Student: The target is the cyanobacterial circadian clock protein KaiA: MSQSEIMLVFEQMNPNQKKEMLQQVKSEYRQILIKYFTNDINLKEKIDKLIHAIFRANIPVPQIIEIHMELVDEFAKQLKIEGRSDYNSLLLDYRLTLIDMLAHLCEIYRRSGTSKG

The starting antibody Fv is: VH: EVQLVESGGGLVQPGGSLRLSCAASGFIFKLFIMNWVRQAPGKGLEWVGEIDIKSPTYTTHYAESVKGRFTISRDDSKNSLYLQMNSLKTEDTAVYYCARTDQFPSRADSKNLGSDPWGQGTTVTVSS VL: DIVMTQTPLSLSVTPGQPASISCKSSQSLVRKYGHTSLNWVLQKPGQSPQRLIYEASFRSSGVPDRFSGSGSGTDFTLKISRVEAEDVGVYYCMQSFNYWTFGQGTKLEIK

The two are predicted to dock like this:
């Protein structure tokens, strides 16, 4: 916890607020996944903004992994509609986006210097 | 299989407003960045703008020629894309197409979701 | 804004002969992982545009192999090895590197 005196925002949300927050994160992450292997000049800013929002809201990391898996399932359904036989290879590349997101999140926690007691 | 059908075109006076719709089918609409493209009579293709997939606020971008006058929106529950055109000028006379952005490029493979379909277009005529 | 310049703007070709269309961009269209954001679009008379080539050199589904795209960076070429009557129309190059920009179009006519 980088904010030992600040209340945990996500943990204090009611179920509807948690659902809305996770839907917002999922929507932003979907955009990042679609654009990750492109030349979107604002991609780094989008990633950084989302990572900081996750950190400030103290969203549990397993929730981020679950969102990623849900999005991969959405993409897999679309690729099957297209009749693509290479969809598994394409979706494996999106693991690089997850690794990048988690690495940035870990770095923010490292720099905060917070040790939980 | 993938279809985009534009509608809502018509004759309008300068300064007027018109709202175009694009009905999508055959793909998971919410996963795709969508675009409007227009073609004035006897002229080439001109990009009008795009809308992203970041629900519910959706980020949009516009060509300078329409910025401030046109608004792109979408309703993912209805698989629909919209173009609200305000303060219309005679130079806005064109056939308007909706088009899906080719997406899901990967590090190793550029063959993503196949063809990038265009609609049939809807005609907007701005004249007095 | 990325400017796309096509040459020629008009091309008249005898059936069975090759055709070549050039497209130049004002900046490189090569993306982060080497993908090239250059597309070729054909608009046949009275029809909607259709994509022929994506990523500079890959044919879209259903496009005959007489169409080929080449180039990298800022200089691109669309070639038709043997022009047929159904190939008439206007050919546009289109960058998708930063939003979309079209070239002026090249009108292909028979004879």
């Amino acid at each position: 916890m980088s904010q030992s005196e600040i209340m945990l925002v996500f943990e204090q949300m009611n179920p509807n607020q948690k659902k809305e927050m996770l839907q917002q994160v999922k929507s932003e992450y979907r955009q990042i996944l679609i654009k990750y292997f492109t030349n979107d000049i604002n991609l780094k800013e989008k990633i950084d903004k989302l990572i900081h929002a996750i950190f400030r809201a103290n969203i549990p990391v397993p929730q981020i992994i679950e969102i990623h898996m849900e999005l991969v399932d959405e993409f897999a359904k679309q690729l099957k509609i297209e009749g693509r036989s290479d969809y598994n290879s394409l979706l494996l590349d999106y693991r690089l986006t997850l690794i990048d997101m988690l690495a940035h999140l870990c770095e923010i926690y490292r720099r905060s210097g917070t040790s939980k007691g | 299989e993938v279809q985009l059908v534009e509608s809502g075109g018509g004759l309008v006076q300068p300064g007027g407003s018109l709202r175009l719709s694009c009905a999508a089918s055959g793909f998971i609409f919410k996963l795709f960045i969508m675009n409007w493209v227009r073609q004035a009579p006897g002229k080439g293709l001109e990009w009008v703008g795009e809308i992203d997939i970041k629900s519910p606020t959706y980020t949009t971008h516009y060509a300078e020629s329409v910025k401030g006058r046109f608004t792109i929106s979408r309703d993912d529950s209805k698989n629909s894309l919209y173009l609200q055109m305000n303060s219309l000028k005679t130079e806005d006379t064109a056939v308007y197409y909706c088009a899906r952005t080719d997406q899901f490029p990967s590090r190793a493979d550029s063959k993503n979701l196949g063809s990038d379909p265009w609609g049939q277009g809807t005609t907007v005529t701005v004249s007095s | 804004d990325i400017v796309m310049t096509q040459t020629p703007l008009s091309l008249s070709v005898t059936p069975g002969q090759p055709a070549s269309i050039s497209c130049k961009s004002s900046q490189s269209l090569v993306r982060k992982y080497g993908h090239t954001s250059l597309n070729w679009v054909l608009q046949k008379p009275g029809q909607s545009p259709q994509r022929l080539i994506y990523e500079a050199s890959f044919r879209s589904s259903g496009v005959p192999d007489r169409f080929s795209g080449s180039g990298s960076g800022t200089d691109f070429t669309l070639k038709i090895s043997r022009v047929e009557a159904e190939d008439v129309g206007v050919y546009y190059c289109m960058q998708s590197f930063n939003y979309w920009t079209f070239g002026q179009g090249t009108k292909l006519e028979i004879k």

All structures and binding effects here are computed and would need confirming by experiment.

Numbering sequentially along the heavy chain (HC) and light chain (LC), what does arginine in place of HC Asp52 do?

Tutor: Predicted affinity falls. In CDR-H2, the aspartate rests against KaiA Gln31 and hydrogen-bonds to it. Arginine gives that up and lies against KaiA Lys35, where the two positive charges probably repel. The salt bridge from HC Lys30 to KaiA Glu74 also disappears.

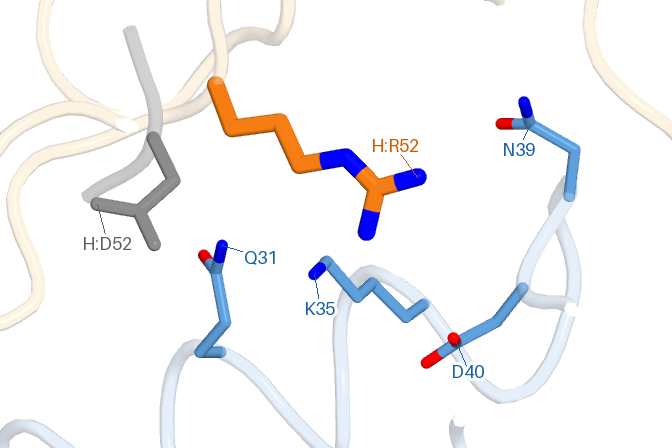
Arginine (orange) in place of HC Asp52 (gray), with KaiA Gln31 and Lys35 among the target residues in blue. Only one of the repeated predictions is pictured each time, with dashes for its possible hydrogen bonds; the text counts only contacts that most of the models share.

Student: What about glycine in place of HC Lys111?

Tutor: The change is predicted to be harmless. Neither residue at this CDR-H3 position keeps a steady contact with KaiA, which may be why the side chain is dispensable. With nothing gained, the starting design remains the running best.

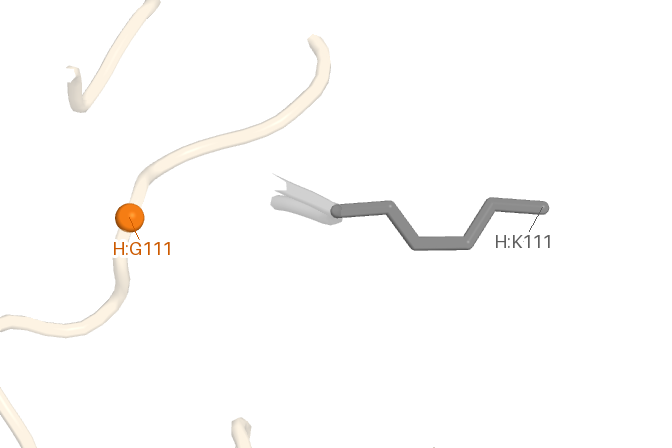
Glycine in place of HC Lys111, with the old binder overlaid on the new pose and no KaiA residue near enough to show.

Student: And lysine in place of HC Asp52?

Tutor: Predicted affinity falls sharply. This candidate cannot be placed reliably on KaiA, so there are no new contacts to interpret. Repulsion from KaiA Lys35 is only a guess.

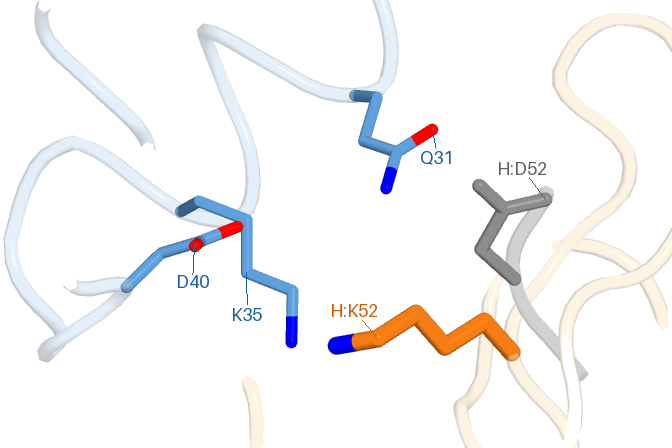
Lysine in place of HC Asp52, with KaiA Gln31, Lys35 and Asp40.

Student: How does proline in place of HC Lys54 fare?

Tutor: It is predicted to be helpful, and this candidate becomes the running best. The lysine's salt bridge to KaiA Glu28 goes, and proline takes over a backbone hydrogen bond to KaiA Ser27 from HC Ser55. Nearby, HC Asp52 gains a salt bridge to KaiA Lys35, and the HC Ile53 backbone bonds to KaiA Gln31. Proline restricts the backbone, so it may hold CDR-H2 in a shape that suits this helix.

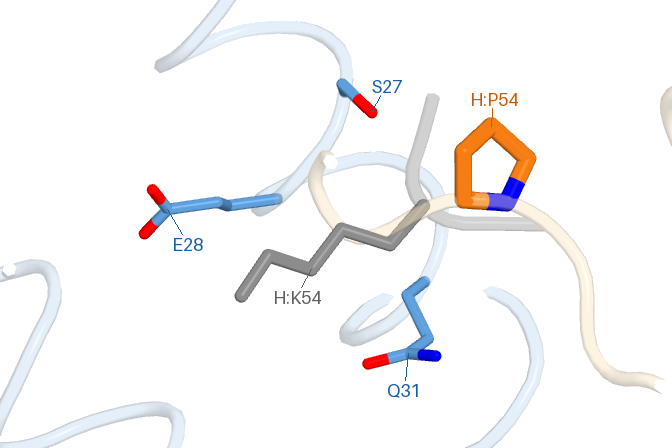
Proline in place of HC Lys54, with KaiA Ser27, Glu28 and Gln31.

Student: What happens with methionine in place of HC Phe32?

Tutor: Predicted affinity falls. Both side chains lie against KaiA Gln78 from CDR-H1, though a distant backbone hydrogen bond from LC Lys32 to KaiA Asn39 is lost. A flat, rigid ring may support the glutamine better than a flexible chain.

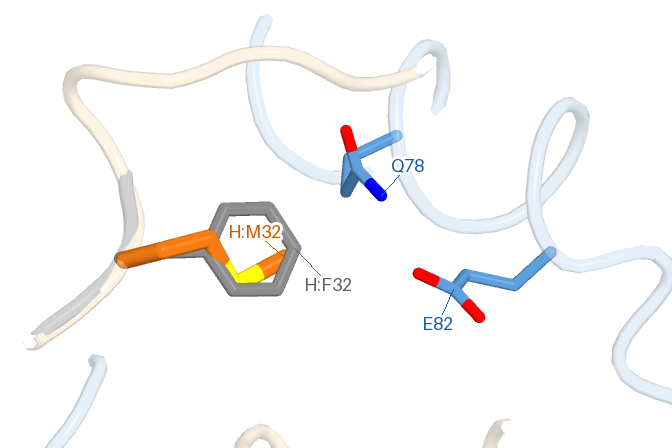
Methionine in place of HC Phe32, with KaiA Gln78 and Glu82.

Student: And tyrosine in place of HC Asp52?

Tutor: That is predicted to be very harmful. Tyrosine touches KaiA Gln31 and Lys35 and hydrogen-bonds to KaiA Asp40. This apparently cannot replace the aspartate's hydrogen bond to the glutamine and salt bridge to the lysine.

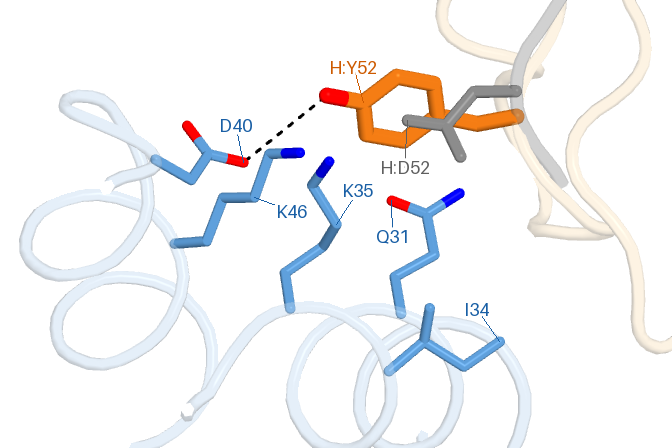
Tyrosine in place of HC Asp52, with KaiA Gln31, Lys35 and Asp40.

Student: What about asparagine in place of HC Asp52?

Tutor: Predicted affinity falls steeply. Asparagine still touches KaiA Gln31, but loses both the hydrogen bond to it and the salt bridge to KaiA Lys35. HC Lys30 also loses its bridge to KaiA Glu74. Since asparagine is about the size of aspartate but neutral, the negative charge seems to be what matters.

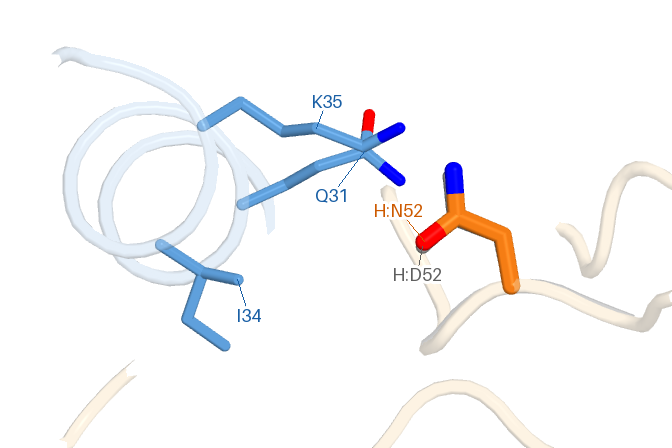
Asparagine in place of HC Asp52, with KaiA Gln31, Ile34 and Lys35.

Student: What does arginine in place of HC Ile53 do?

Tutor: It brings a large fall in predicted affinity. The backbone bond to KaiA Gln31 survives, but isoleucine's packing against KaiA Arg30 and Gln31 is exchanged for contact with KaiA Ile34. Arginine also puts a positive charge near KaiA Lys35, a likely penalty.

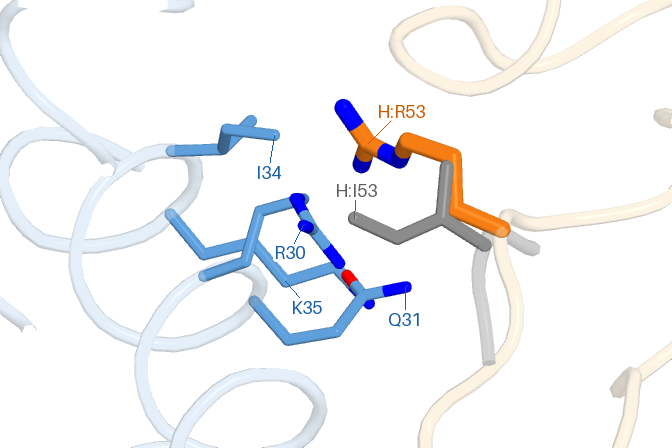
Arginine in place of HC Ile53, with KaiA Arg30, Gln31, Ile34 and Lys35.

Student: And lysine in place of HC Gly114?

Tutor: Predicted affinity rises, and the change joins HC Pro54 in the running best. Neither residue at this CDR-H3 position touches KaiA consistently, so direct contacts don't explain it. The effect may be indirect: the HC Pro105 backbone gains a hydrogen bond to KaiA Arg84, and LC Arg31 settles against KaiA Thr38.

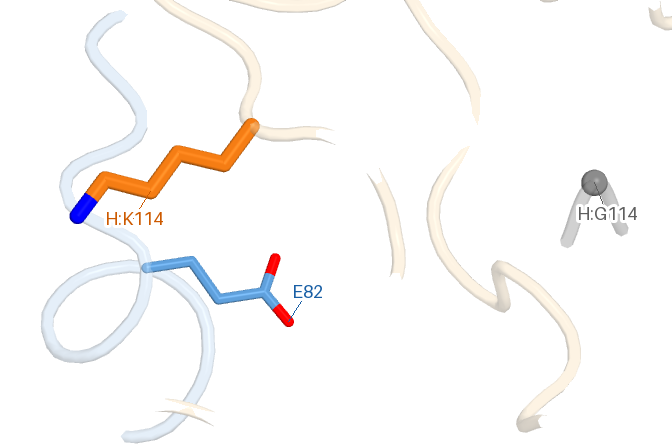
Lysine in place of HC Gly114, with KaiA Glu82 and the old binder overlaid on the new pose.

Student: How about asparagine in place of LC Arg31?

Tutor: Predicted affinity holds about level, so arginine stays. Its packing from CDR-L1 against KaiA Thr38 and Asn39 gives way to a hydrogen bond with the KaiA Phe37 backbone, seemingly an even trade.

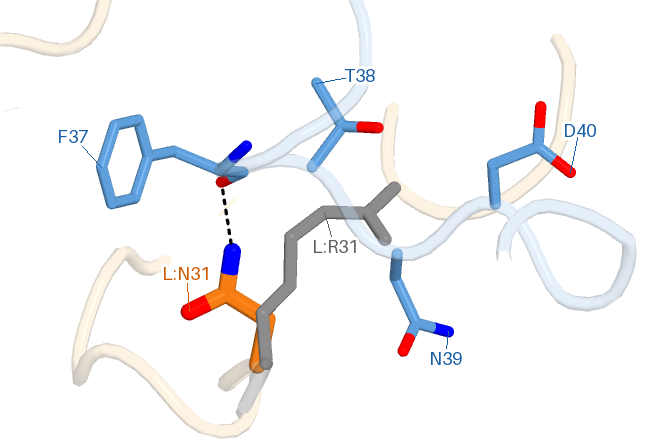
Asparagine in place of LC Arg31, with KaiA Phe37, Thr38 and Asn39.

Student: And tyrosine in place of LC Arg31?

Tutor: It is predicted to be harmless, but brings no clear gain and is not kept. Tyrosine covers KaiA Thr38 and Asn39 as arginine does, and also reaches KaiA Phe37. This target loop appears to accept quite different partners.

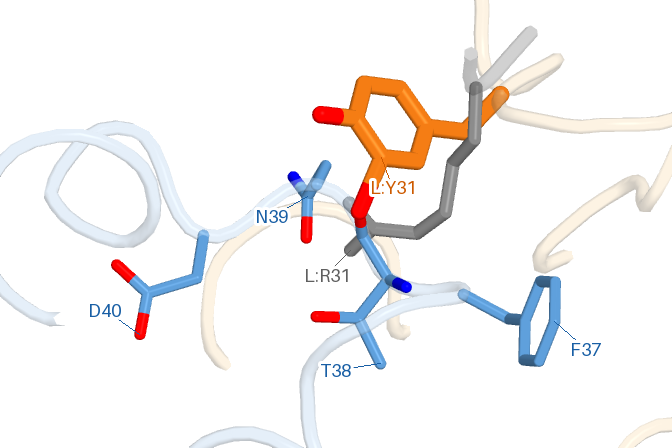
Tyrosine in place of LC Arg31, with KaiA Phe37, Thr38 and Asn39.

Student: What comes of tyrosine in place of HC Phe104?

Tutor: The change is predicted to be harmful. Phenylalanine reaches from CDR-H3 to sit among KaiA Phe75, Gln78, Leu79 and Leu90. Tyrosine hydrogen-bonds to KaiA Gln78 and Glu82, but leaves KaiA Phe75 and Leu90 and loses a backbone bond to KaiA Arg84. Satisfying the hydroxyl probably draws the ring away from its hydrophobic seat.

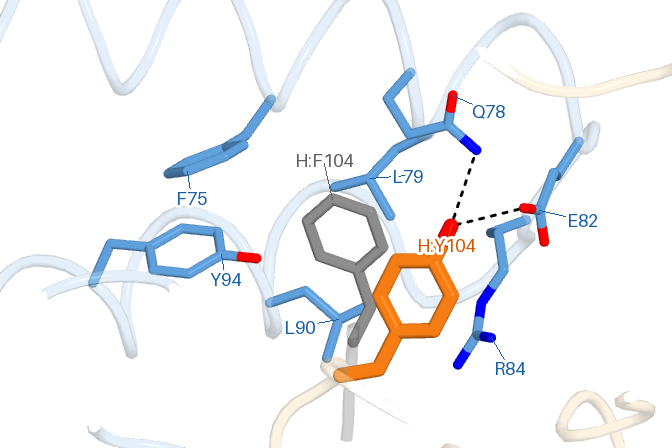
Tyrosine in place of HC Phe104, with KaiA Phe75, Gln78, Leu79, Glu82, Arg84 and Leu90.

Student: What about lysine in place of HC Pro105?

Tutor: Predicted affinity rises, making this candidate the running best. Proline's contact with KaiA Leu90 and backbone bond to KaiA Arg84 go, while lysine lies against KaiA Thr38. HC Ser106 now meets KaiA Leu90 and Asp93, HC Arg107 reaches KaiA Phe37, and HC Asp109 is no longer near the like charge of KaiA Asp86. The benefit may come from CDR-H3 resettling as a whole.

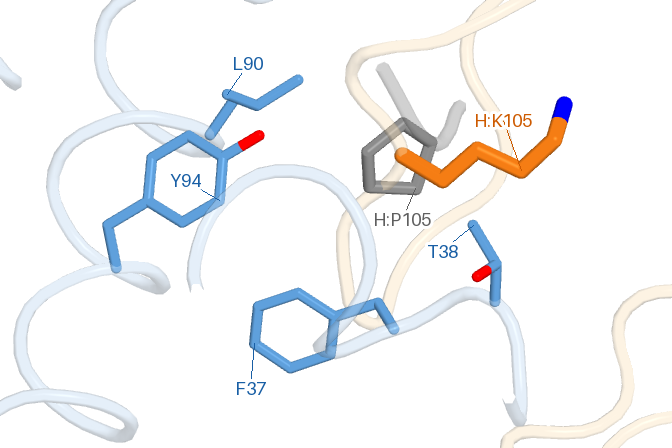
Lysine in place of HC Pro105, with KaiA Phe37, Thr38 and Leu90.

Student: And asparagine in place of HC Phe32?

Tutor: Predicted affinity falls a long way. The ring's packing against KaiA Gln78 becomes a hydrogen bond, and HC Ser110 loses its bond to KaiA Arg84. Together with the methionine result, this suggests that a broad aromatic surface suits the position.

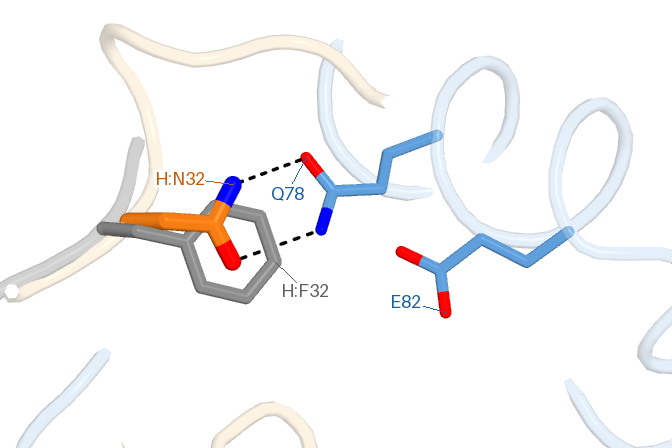
Asparagine in place of HC Phe32, with KaiA Gln78 and Glu82.

Student: What does lysine in place of HC Asp52 do on this running best?

Tutor: It is predicted to be harmful. Lysine only grazes KaiA Gln31, forfeiting the hydrogen bond there and the salt bridge to KaiA Lys35. That again fits a need for negative charge.

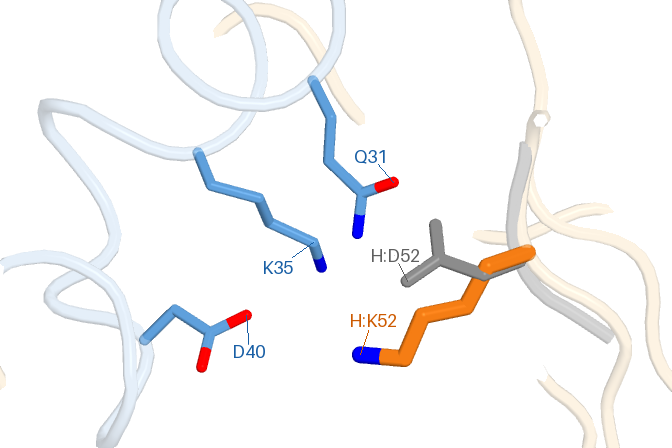
Lysine in place of HC Asp52, with KaiA Gln31, Lys35 and Asp40.

Student: How about leucine in place of HC Gly26?

Tutor: Predicted affinity is essentially unchanged, and glycine stays. Either residue in this CDR-H1 position merely brushes KaiA Ile81, so the added bulk seems to find little to hold.

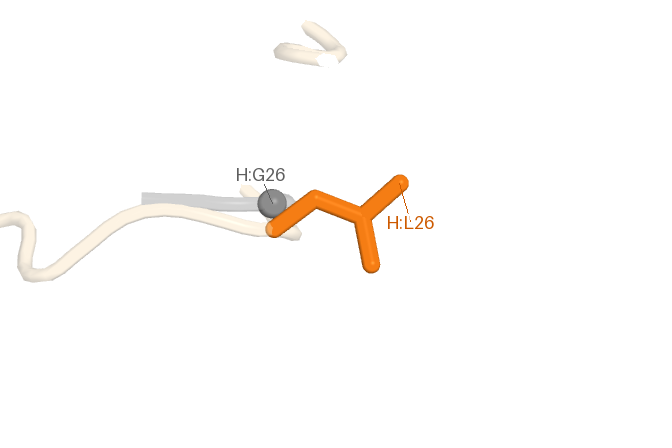
Leucine in place of HC Gly26, with no KaiA residue near enough to show.

Student: Which candidate is best overall?

Tutor: The one carrying HC Pro54, Lys105 and Lys114. Its predicted affinity is far above the starting design's, and its interface is modelled with confidence: VH: EVQLVESGGGLVQPGGSLRLSCAASGFIFKLFIMNWVRQAPGKGLEWVGEIDIPSPTYTTHYAESVKGRFTISRDDSKNSLYLQMNSLKTEDTAVYYCARTDQFKSRADSKNLKSDPWGQGTTVTVSS VL: DIVMTQTPLSLSVTPGQPASISCKSSQSLVRKYGHTSLNWVLQKPGQSPQRLIYEASFRSSGVPDRFSGSGSGTDFTLKISRVEAEDVGVYYCMQSFNYWTFGQGTKLEIK

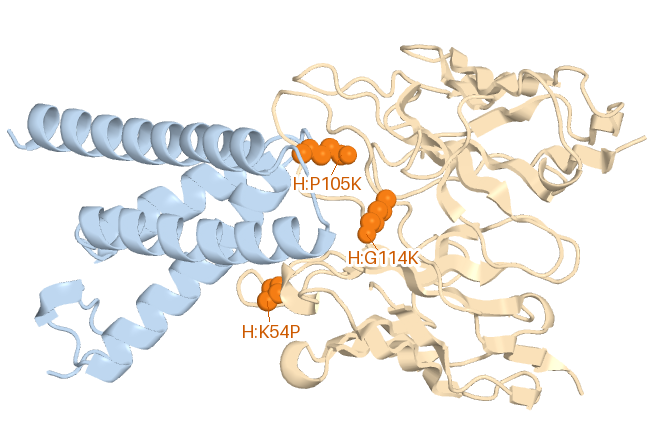
The final complex, with KaiA pale blue, the binder pale orange and the changed side chains as orange spheres.

Student: So what does KaiA want from a binder?

Tutor: In CDR-H2, the predictions favor a small acidic side chain, HC Asp52, facing KaiA Gln31 and Lys35, followed by hydrophobic HC Ile53 and rigid HC Pro54. They favor aromatic rings at HC Phe32, against KaiA Gln78, and at HC Phe104, among KaiA Phe75, Leu79 and Leu90. HC Lys105 and Lys114 are preferred too, perhaps for their effect on loop shape. HC Arg100 and Arg107 form salt bridges with KaiA Glu82 and Asp93 respectively, though no candidate tests them.

The predictions disfavor positive charge near KaiA Lys35, neutral replacements for HC Asp52, and trading either phenylalanine's packing for hydrogen bonds. HC Gly26, HC Lys111 and LC Arg31 tolerate the changes tried, with no clear gain in predicted affinity.